Engineer: The target is a bacterial pyridoxamine 5'-phosphate oxidase N-terminal domain-containing protein.

Target sequence: MTEKMKEIMSYLQECNNFFLATVENDKPFVRPISVLCEHNDKLYFVSSNHKLVYNQIKANGNVEICGMNTHGSWIRINGKVVEDESREARIAIMDSDIDVISSVYSKEDDVMPAFYFESGTVRLCSAKGENKVIDL

Starting minibinder: HEPTAEERQRNARGFLAEAVPVLQKLLKDRTPAAREEALRRLLAAIRKYQGEEIYEKFKGADLRRAIKAVLTVAILAGIPIPPELYLQ

Modelled complex:
Amino acid sequence: MTEKMKEIMSYLQECNNFFLATVENDKPFVRPISVLCEHNDKLYFVSSNHKLVYNQIKANGNVEICGMNTHGSWIRINGKVVEDESREARIAIMDSDIDVISSVYSKEDDVMPAFYFESGTVRLCSAKGENKVIDL
Amino acid sequence: HEPTAEERQRNARGFLAEAVPVLQKLLKDRTPAAREEALRRLLAAIRKYQGEEIYEKFKGADLRRAIKAVLTVAILAGIPIPPELYLQ
Repeated sequence: MTEKMKEIMSYLQECNNFFLATVENDKPFVRPISVLCEHNDKLYFVSSNHKLVYNQIKANGNVEICGMNTHGSWIRINGKVVEDESREARIAIMDSDIDVISSVYSKEDDVMPAFYFESGTVRLCSAKGENKVIDL
Repeated sequence: HEPTAEERQRNARGFLAEAVPVLQKLLKDRTPAAREEALRRLLAAIRKYQGEEIYEKFKGADLRRAIKAVLTVAILAGIPIPPELYLQ
């Protein structure tokens, strides 16, 4: 894991959940997501609403993820995501700090697609207006 | 043998039925004693509904990890919970 990714992951660890924004026909849609982890120096996530969110992302991979920490700061991740169909990616997501995923899905289950940011920008925001920008 | 999708859903509902009230109480009382009690209750629910293997991975966890586990189950199972719990 690069130092850049280590810094990003340190901010993500302070967030309990995230919200994923997707686009369909120039309209925004948003819902909570919880699984956000590092794999092969890429930022991965999983969506609970497989068919609807999956179809939106496959048609338009431009998304934004927002998470707020317990100190009133927030992180915004904006970029283009692509699906990783490999078993290794699914295992890495299942082995992240979300060990209870197996109560809903198994590692052999195809209903939990993995997406990663192919490109994008991470913005670290606070009430003071401080913006640190990290390119993925 | 692996549990069916219906068994996983029933298990998720049972877990949330025990865990959600713990999180709701935490919204009203964040003292160190209340946080420690909440952690104990969430770990017990993880042991009961997620099993010994997963419990062993969690028994050294802090409260933040335990809360995230509850929210993750709700999101992935598609089971609604009080929305203020997502702002923890």

Analyst: All structures and binding effects here come from computation rather than measurement.

Engineer: The binder's Lys68, in helix 4, rests against target Ile98. What's the predicted binding verdict on Lys68 to Tyr?

Analyst: Indifferent: no real change. Tyr68 hydrogen-bonds to the backbone of target Ser34, while binder Thr72 loses contact with target Ile98. Gain and loss may cancel. The starting design remains the template, the best so far, on which each mutant is built.

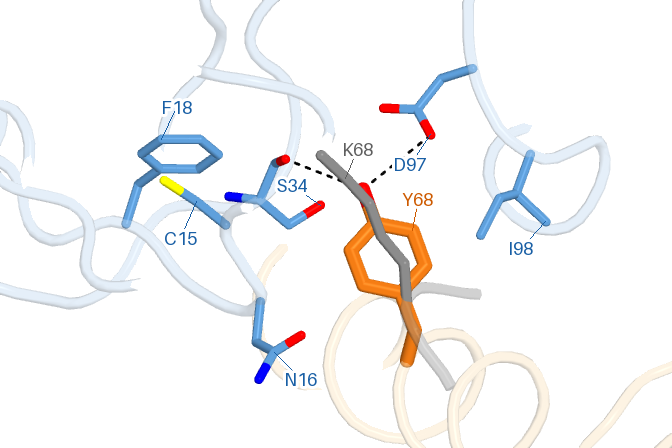
Lys68 to Tyr near target Ser34 and Ile98, with the old side chain gray, the new one orange and target residues blue. Dashes in these pictures mark polar contacts in a single prediction; the discussion ignores those that don't recur across predictions.

Engineer: Binder Arg65, also in helix 4, forms a salt bridge with target Asp99. Would Arg65 to Asn make a stronger or weaker binder?

Analyst: Neither; predicted binding is comparable, so Arg65 stays. Asn65 finds no lasting partner, and a few binder contacts with target Ile98 and Val100 disappear. The salt bridge seems dispensable here, perhaps because water competes for both charges.

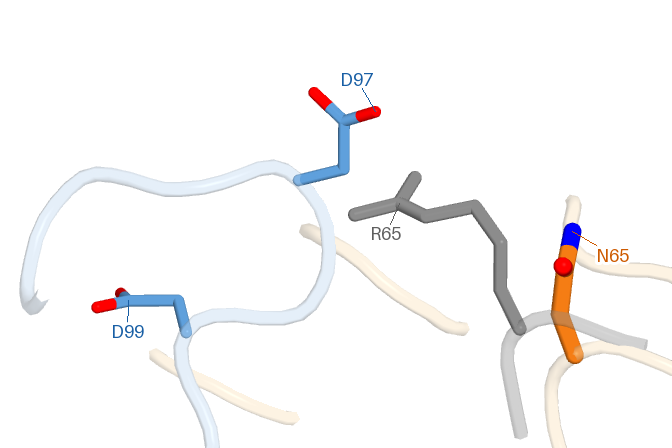
Arg65 to Asn, with target Asp97 and Asp99.

Engineer: Beside that bridge, binder Arg64 only grazes target Gln13, Glu14 and Asn16. Do Arg64 to Gln and Arg65 to Lys together gain affinity?

Analyst: Yes, predicted affinity improves, and this mutant becomes the template. Gln64 hydrogen-bonds to target Asn16 and the backbone of Gln13 and Glu14. Lys65 keeps the bridge, and binder Lys68 trades target Ile98 for a hydrogen bond to the Gln13 backbone. An amide both donates and accepts hydrogen bonds, which plausibly suits this helix end and loop, though neither change is isolated.

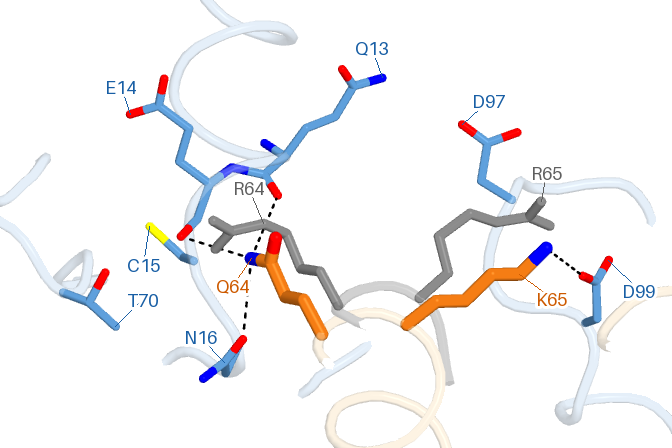
Arg64 to Gln and Arg65 to Lys, with target Gln13, Glu14, Asn16 and Asp99.

Engineer: Binder Leu76, in helix 4, nestles among target Val35, Ile101, Val104 and Tyr105, while the terminal Gln88 brushes target Asn16 and Thr70. Are Leu76 to Val and Gln88 to Thr predicted to strengthen or weaken binding?

Analyst: To weaken it, so neither is kept. Val76 makes a backbone hydrogen bond to target Tyr105 but no longer reaches Val35, and Thr88 makes one to target Asn16. Valine may underfill the hydrophobic pocket, and it favors helices less than leucine does, but either change could be responsible.

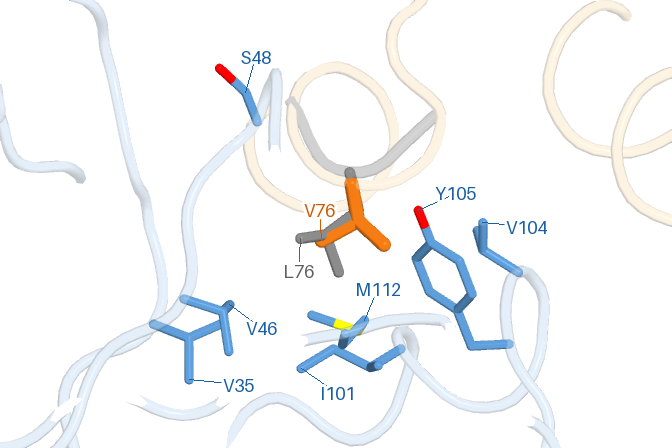
Leu76 to Val, with target Val35, Ile101, Val104 and Tyr105.

Engineer: Binder Lys65 pairs with target Asp99, and Ile75, in helix 4, lies on target Pro32, Ile33 and Ser34. What's the verdict on Lys65 to Arg with Ile75 to Phe?

Analyst: Very unfavorable: much weaker predicted binding, and the template stands. No reliable bound arrangement emerges. Since the starting design accommodates Arg65, I suspect the ring at 75 crowds the target's strand, although the pair leaves that unproven.

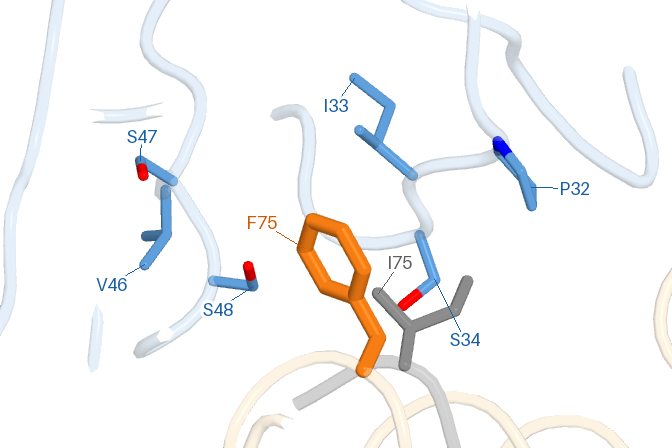
Ile75 to Phe, with target Pro32, Ile33 and Ser34.

Engineer: Binder Arg35, in helix 2, has no persistent contact with the target. With Arg35 to Gln, would you expect a stronger or weaker binder?

Analyst: Neither; it is computed to bind about as before, and Arg35 stays. Gln35 makes no lasting contact either, so this position probably lies too far away to matter much.

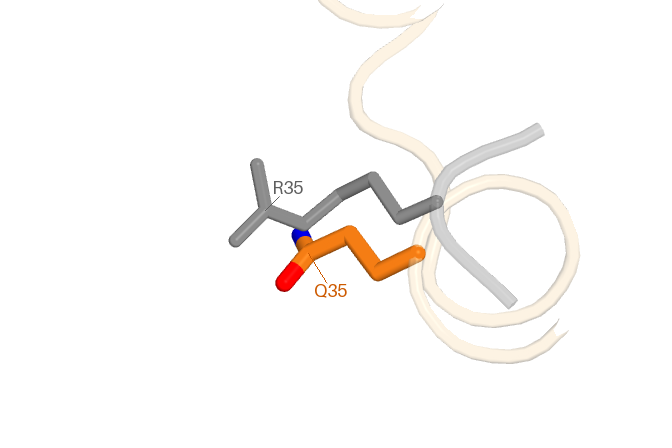
Arg35 to Gln, with no target residue close enough to draw.

Engineer: Binder Ala69 sits in helix 4 against target Val100. Is Ala69 to Pro a gain-of-affinity change?

Analyst: No, it reduces predicted affinity and is dropped. Pro69 still touches target Val100, and binder Arg8 and Gln50 even gain contacts, so the contacts don't explain the loss. Proline lacks the backbone hydrogen a helix needs and may distort this central one.

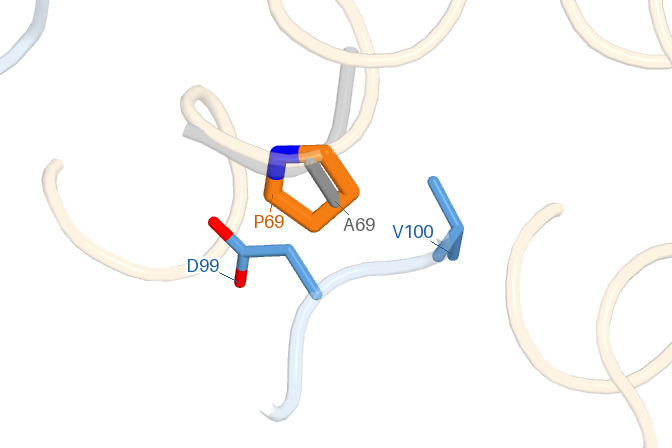
Ala69 to Pro, with target Asp99 and Val100.

Engineer: At that same contact with target Val100, is Ala69 to Leu predicted to strengthen or weaken binding?

Analyst: To weaken it, so alanine stays. Leu69 meets target Ile101 instead of Val100, and binder Phe58 loses target Asp99. With proline also faring worse, this spot appears to suit a small, helix-friendly residue.

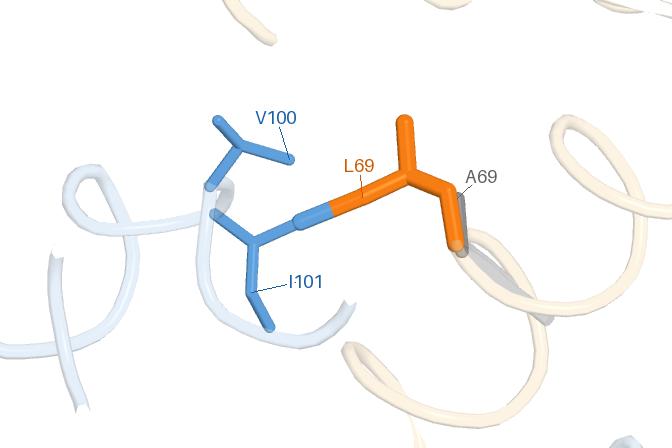
Ala69 to Leu, with target Val100 and Ile101.

Engineer: In the template, binder Lys68 hydrogen-bonds to the backbone of target Gln13 and Cys15 and leans on Asn16. What's the verdict on Lys68 to Asp?

Analyst: Strongly unfavorable: predicted binding is far weaker, with no trustworthy model of the complex. Lys68 stays. Aspartate is short and cannot donate to backbone carbonyls, and nearby target Asp97 could repel it. Tyrosine was tolerated in the starting design, so reach and a hydrogen-bond donor may matter more than positive charge.

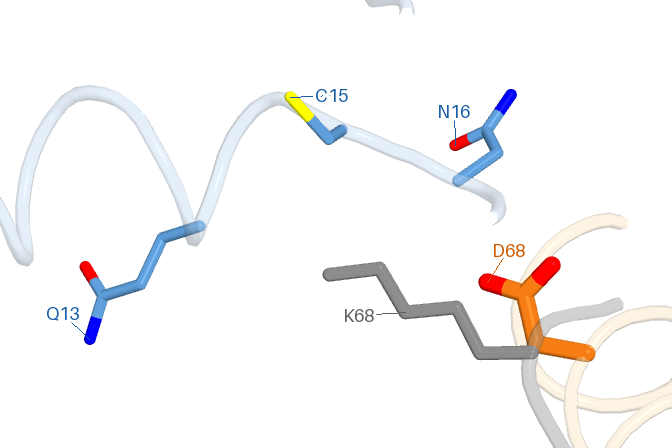
Lys68 to Asp, with target Gln13, Cys15 and Asn16.

Engineer: Binder Glu2, in the opening loop, lies near the like-charged target Glu108. Would Glu2 to Arg give a stronger or weaker binder?

Analyst: Weaker, by prediction, and it is not kept. Arg2 does form a salt bridge with target Glu108, and binder Arg8 gains a hydrogen bond to the backbone of target Val104. Those contacts don't account for the decline.

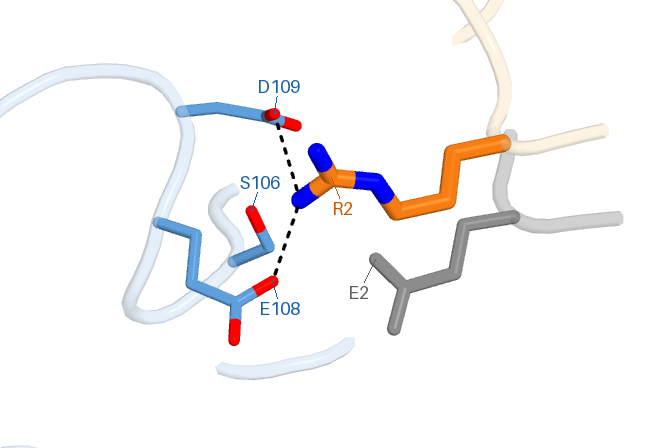
Glu2 to Arg, with target Ser106, Glu108 and Asp109.

Engineer: Back to binder Leu76, among target Val35, Ile101, Val104 and Tyr105. Does Leu76 to Phe gain affinity?

Analyst: No, modelled affinity falls, so leucine stays. Phe76 loses target Tyr105, while binder Lys68 loses its bond to target Gln13 and Thr72 its packing against target Ser34. The rigid ring may shift helix 4. Together with the valine mutant, this suggests a pocket shaped for leucine.

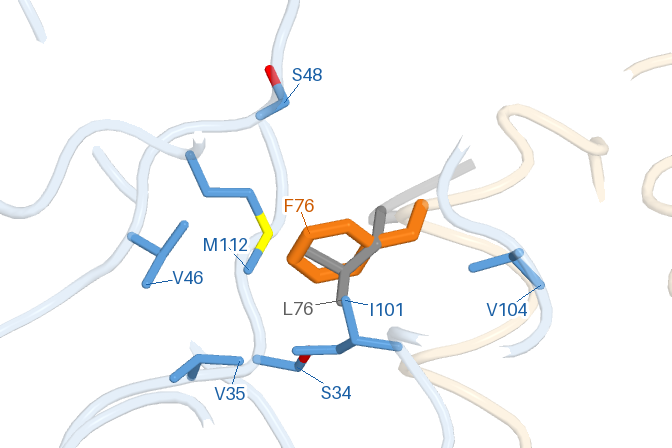
Leu76 to Phe, with target Val35, Ile101 and Val104.

Engineer: Binder Ala5, in helix 1, has no regular partner, while Gln64 hydrogen-bonds to target Gln13, Glu14 and Asn16. Are Ala5 to Glu and Gln64 to Lys predicted to strengthen or weaken binding?

Analyst: To weaken it greatly, and both are discarded. The complex cannot be modelled with confidence. Lysine probably cannot reproduce the amide's hydrogen bonds, but the starting design accommodates a positive Arg64, and Glu5 may share the blame.

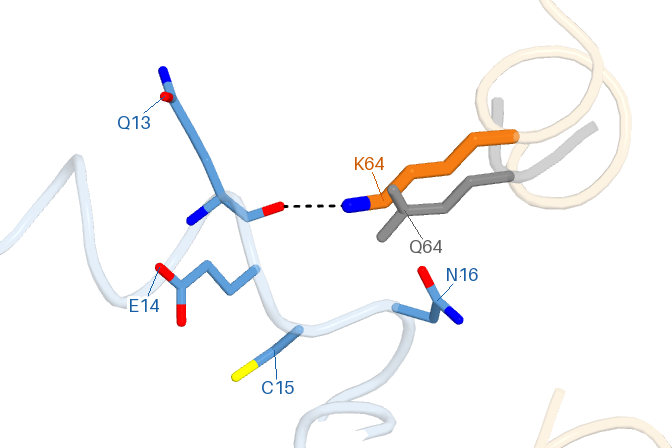
Gln64 to Lys, with target Gln13, Glu14, Cys15 and Asn16.

Engineer: Taking binder Gln64 alone, with those same hydrogen bonds, what's the verdict on Gln64 to Pro?

Analyst: Very unfavorable: predicted binding drops sharply, and Gln64 stays. Pro64 holds no target contact. Binder Tyr86 gains a backbone hydrogen bond to target Asn17, but Lys68 loses target Gln13, and Thr72 loses its packing on target Ser34 and Val100. Glutamine likely anchors this end of helix 4, though proline may also disturb the backbone.

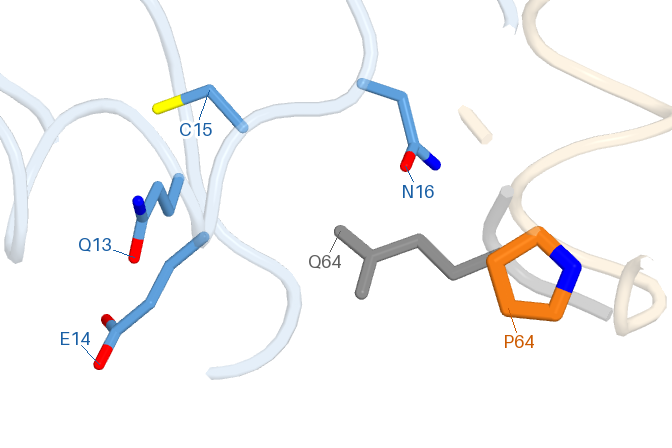
Gln64 to Pro, with target Gln13, Glu14, Cys15 and Asn16.

Engineer: Binder Gln50, in helix 2, hydrogen-bonds to target Ser103. Would Gln50 to Leu make a stronger or weaker binder?

Analyst: Stronger, as computed, and this becomes the template. Leu50 packs against target Ser103, and target Val104 gains a backbone hydrogen bond from binder Arg8 and a contact with binder Ala77. Beside this largely hydrophobic target helix, snug packing may be worth more than a hydrogen bond that water can replace.

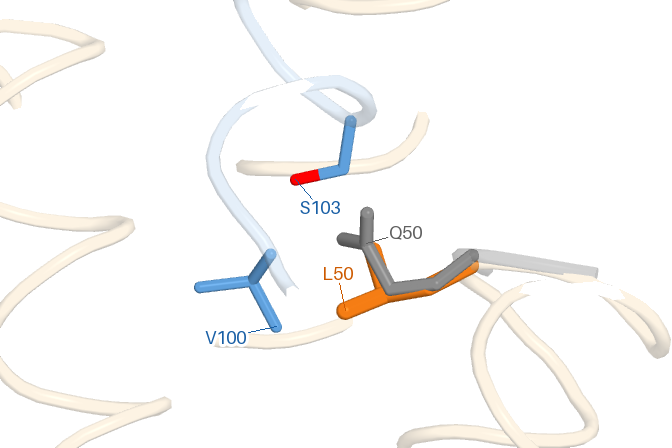
Gln50 to Leu, with target Val100 and Ser103.

Engineer: Binder Gln88 only skims target Asn16 and Thr70. Is Gln88 to Met a gain-of-affinity change?

Analyst: Yes, predicted affinity improves, and Met88 joins the template. It touches those residues just as lightly, but neighboring Leu87 now rests on target Phe19. The benefit may be indirect, with the binder's tail settling against that aromatic ring.

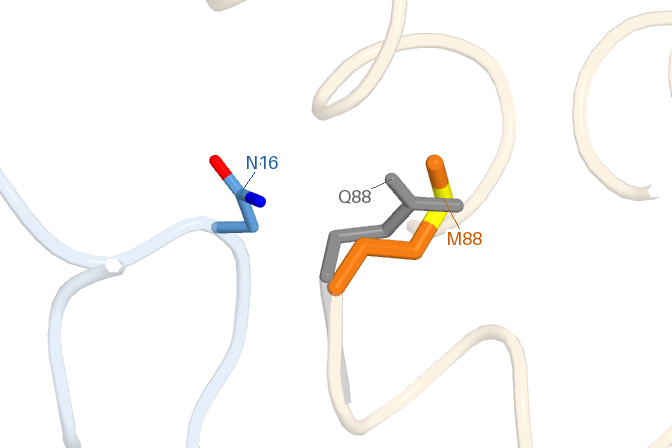
Gln88 to Met, with target Asn16.

Engineer: Binder Ile54, in helix 3, presses against target Ser103. Is Ile54 to Asp predicted to strengthen or weaken binding?

Analyst: To weaken it severely, so Ile54 stays. Asp54 hydrogen-bonds to target Ser103 and binder Leu76 picks up target Met112, but binder Thr72 and Val73 lose target Val100, and Ala77 loses target Val104. A charge at this hydrophobic patch, close to target Asp99, probably unsettles the surrounding packing.

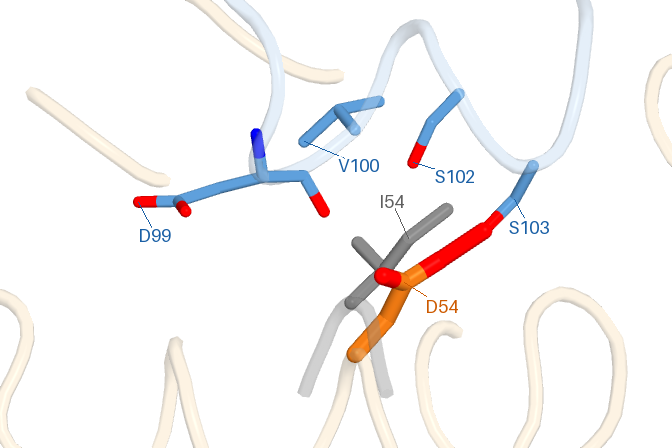
Ile54 to Asp, with target Asp99, Val100 and Ser103.

Engineer: Which design comes out best overall?

Analyst: The one carrying Gln50 to Leu, Arg64 to Gln, Arg65 to Lys and Gln88 to Met. It is predicted to bind far better than the start, with a confidently modelled interface.

Final sequence: HEPTAEERQRNARGFLAEAVPVLQKLLKDRTPAAREEALRRLLAAIRKYLGEEIYEKFKGADLQKAIKAVLTVAILAGIPIPPELYLM

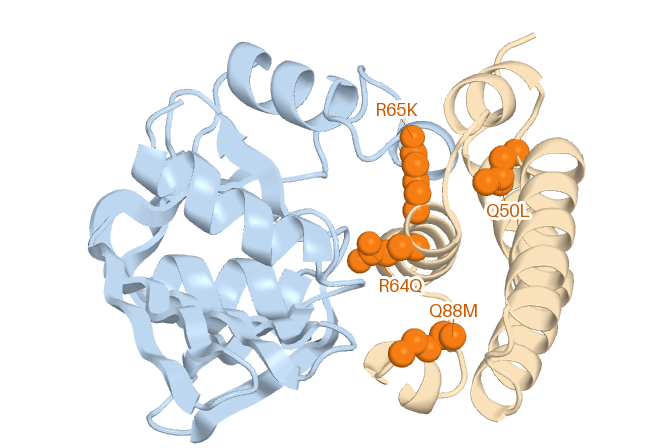
The final complex, target pale blue and binder pale orange, with side chains that differ from the start as orange spheres.

Engineer: What does this target want from a binder?

Analyst: The predictions favor an intact helix 4 that combines close hydrophobic packing with a polar anchor. On the binder, small Ala69, Thr72 and Val73 cover target Val100, Ile75 lies along target Pro32 to Ser34, and Leu76 fits among target Val35, Ile101, Val104 and Tyr105. The anchor is an amide at 64 and a long hydrogen-bond donor at 68, facing target Gln13 to Asn16.

Around that core, they favor nonpolar side chains at binder 50 and 54 against target Ser103, and Met88, with Leu87 on target Phe19. Salt bridges seem less important: the one at 65 appears optional, and adding one at 2 comes with weaker predicted binding.

They disfavor aspartate at 54 or 68, proline at 64 or 69, extra bulk at 69 and phenylalanine at 76. Phe75, Val76 and Lys64 are also suspect, though each appears only alongside another change.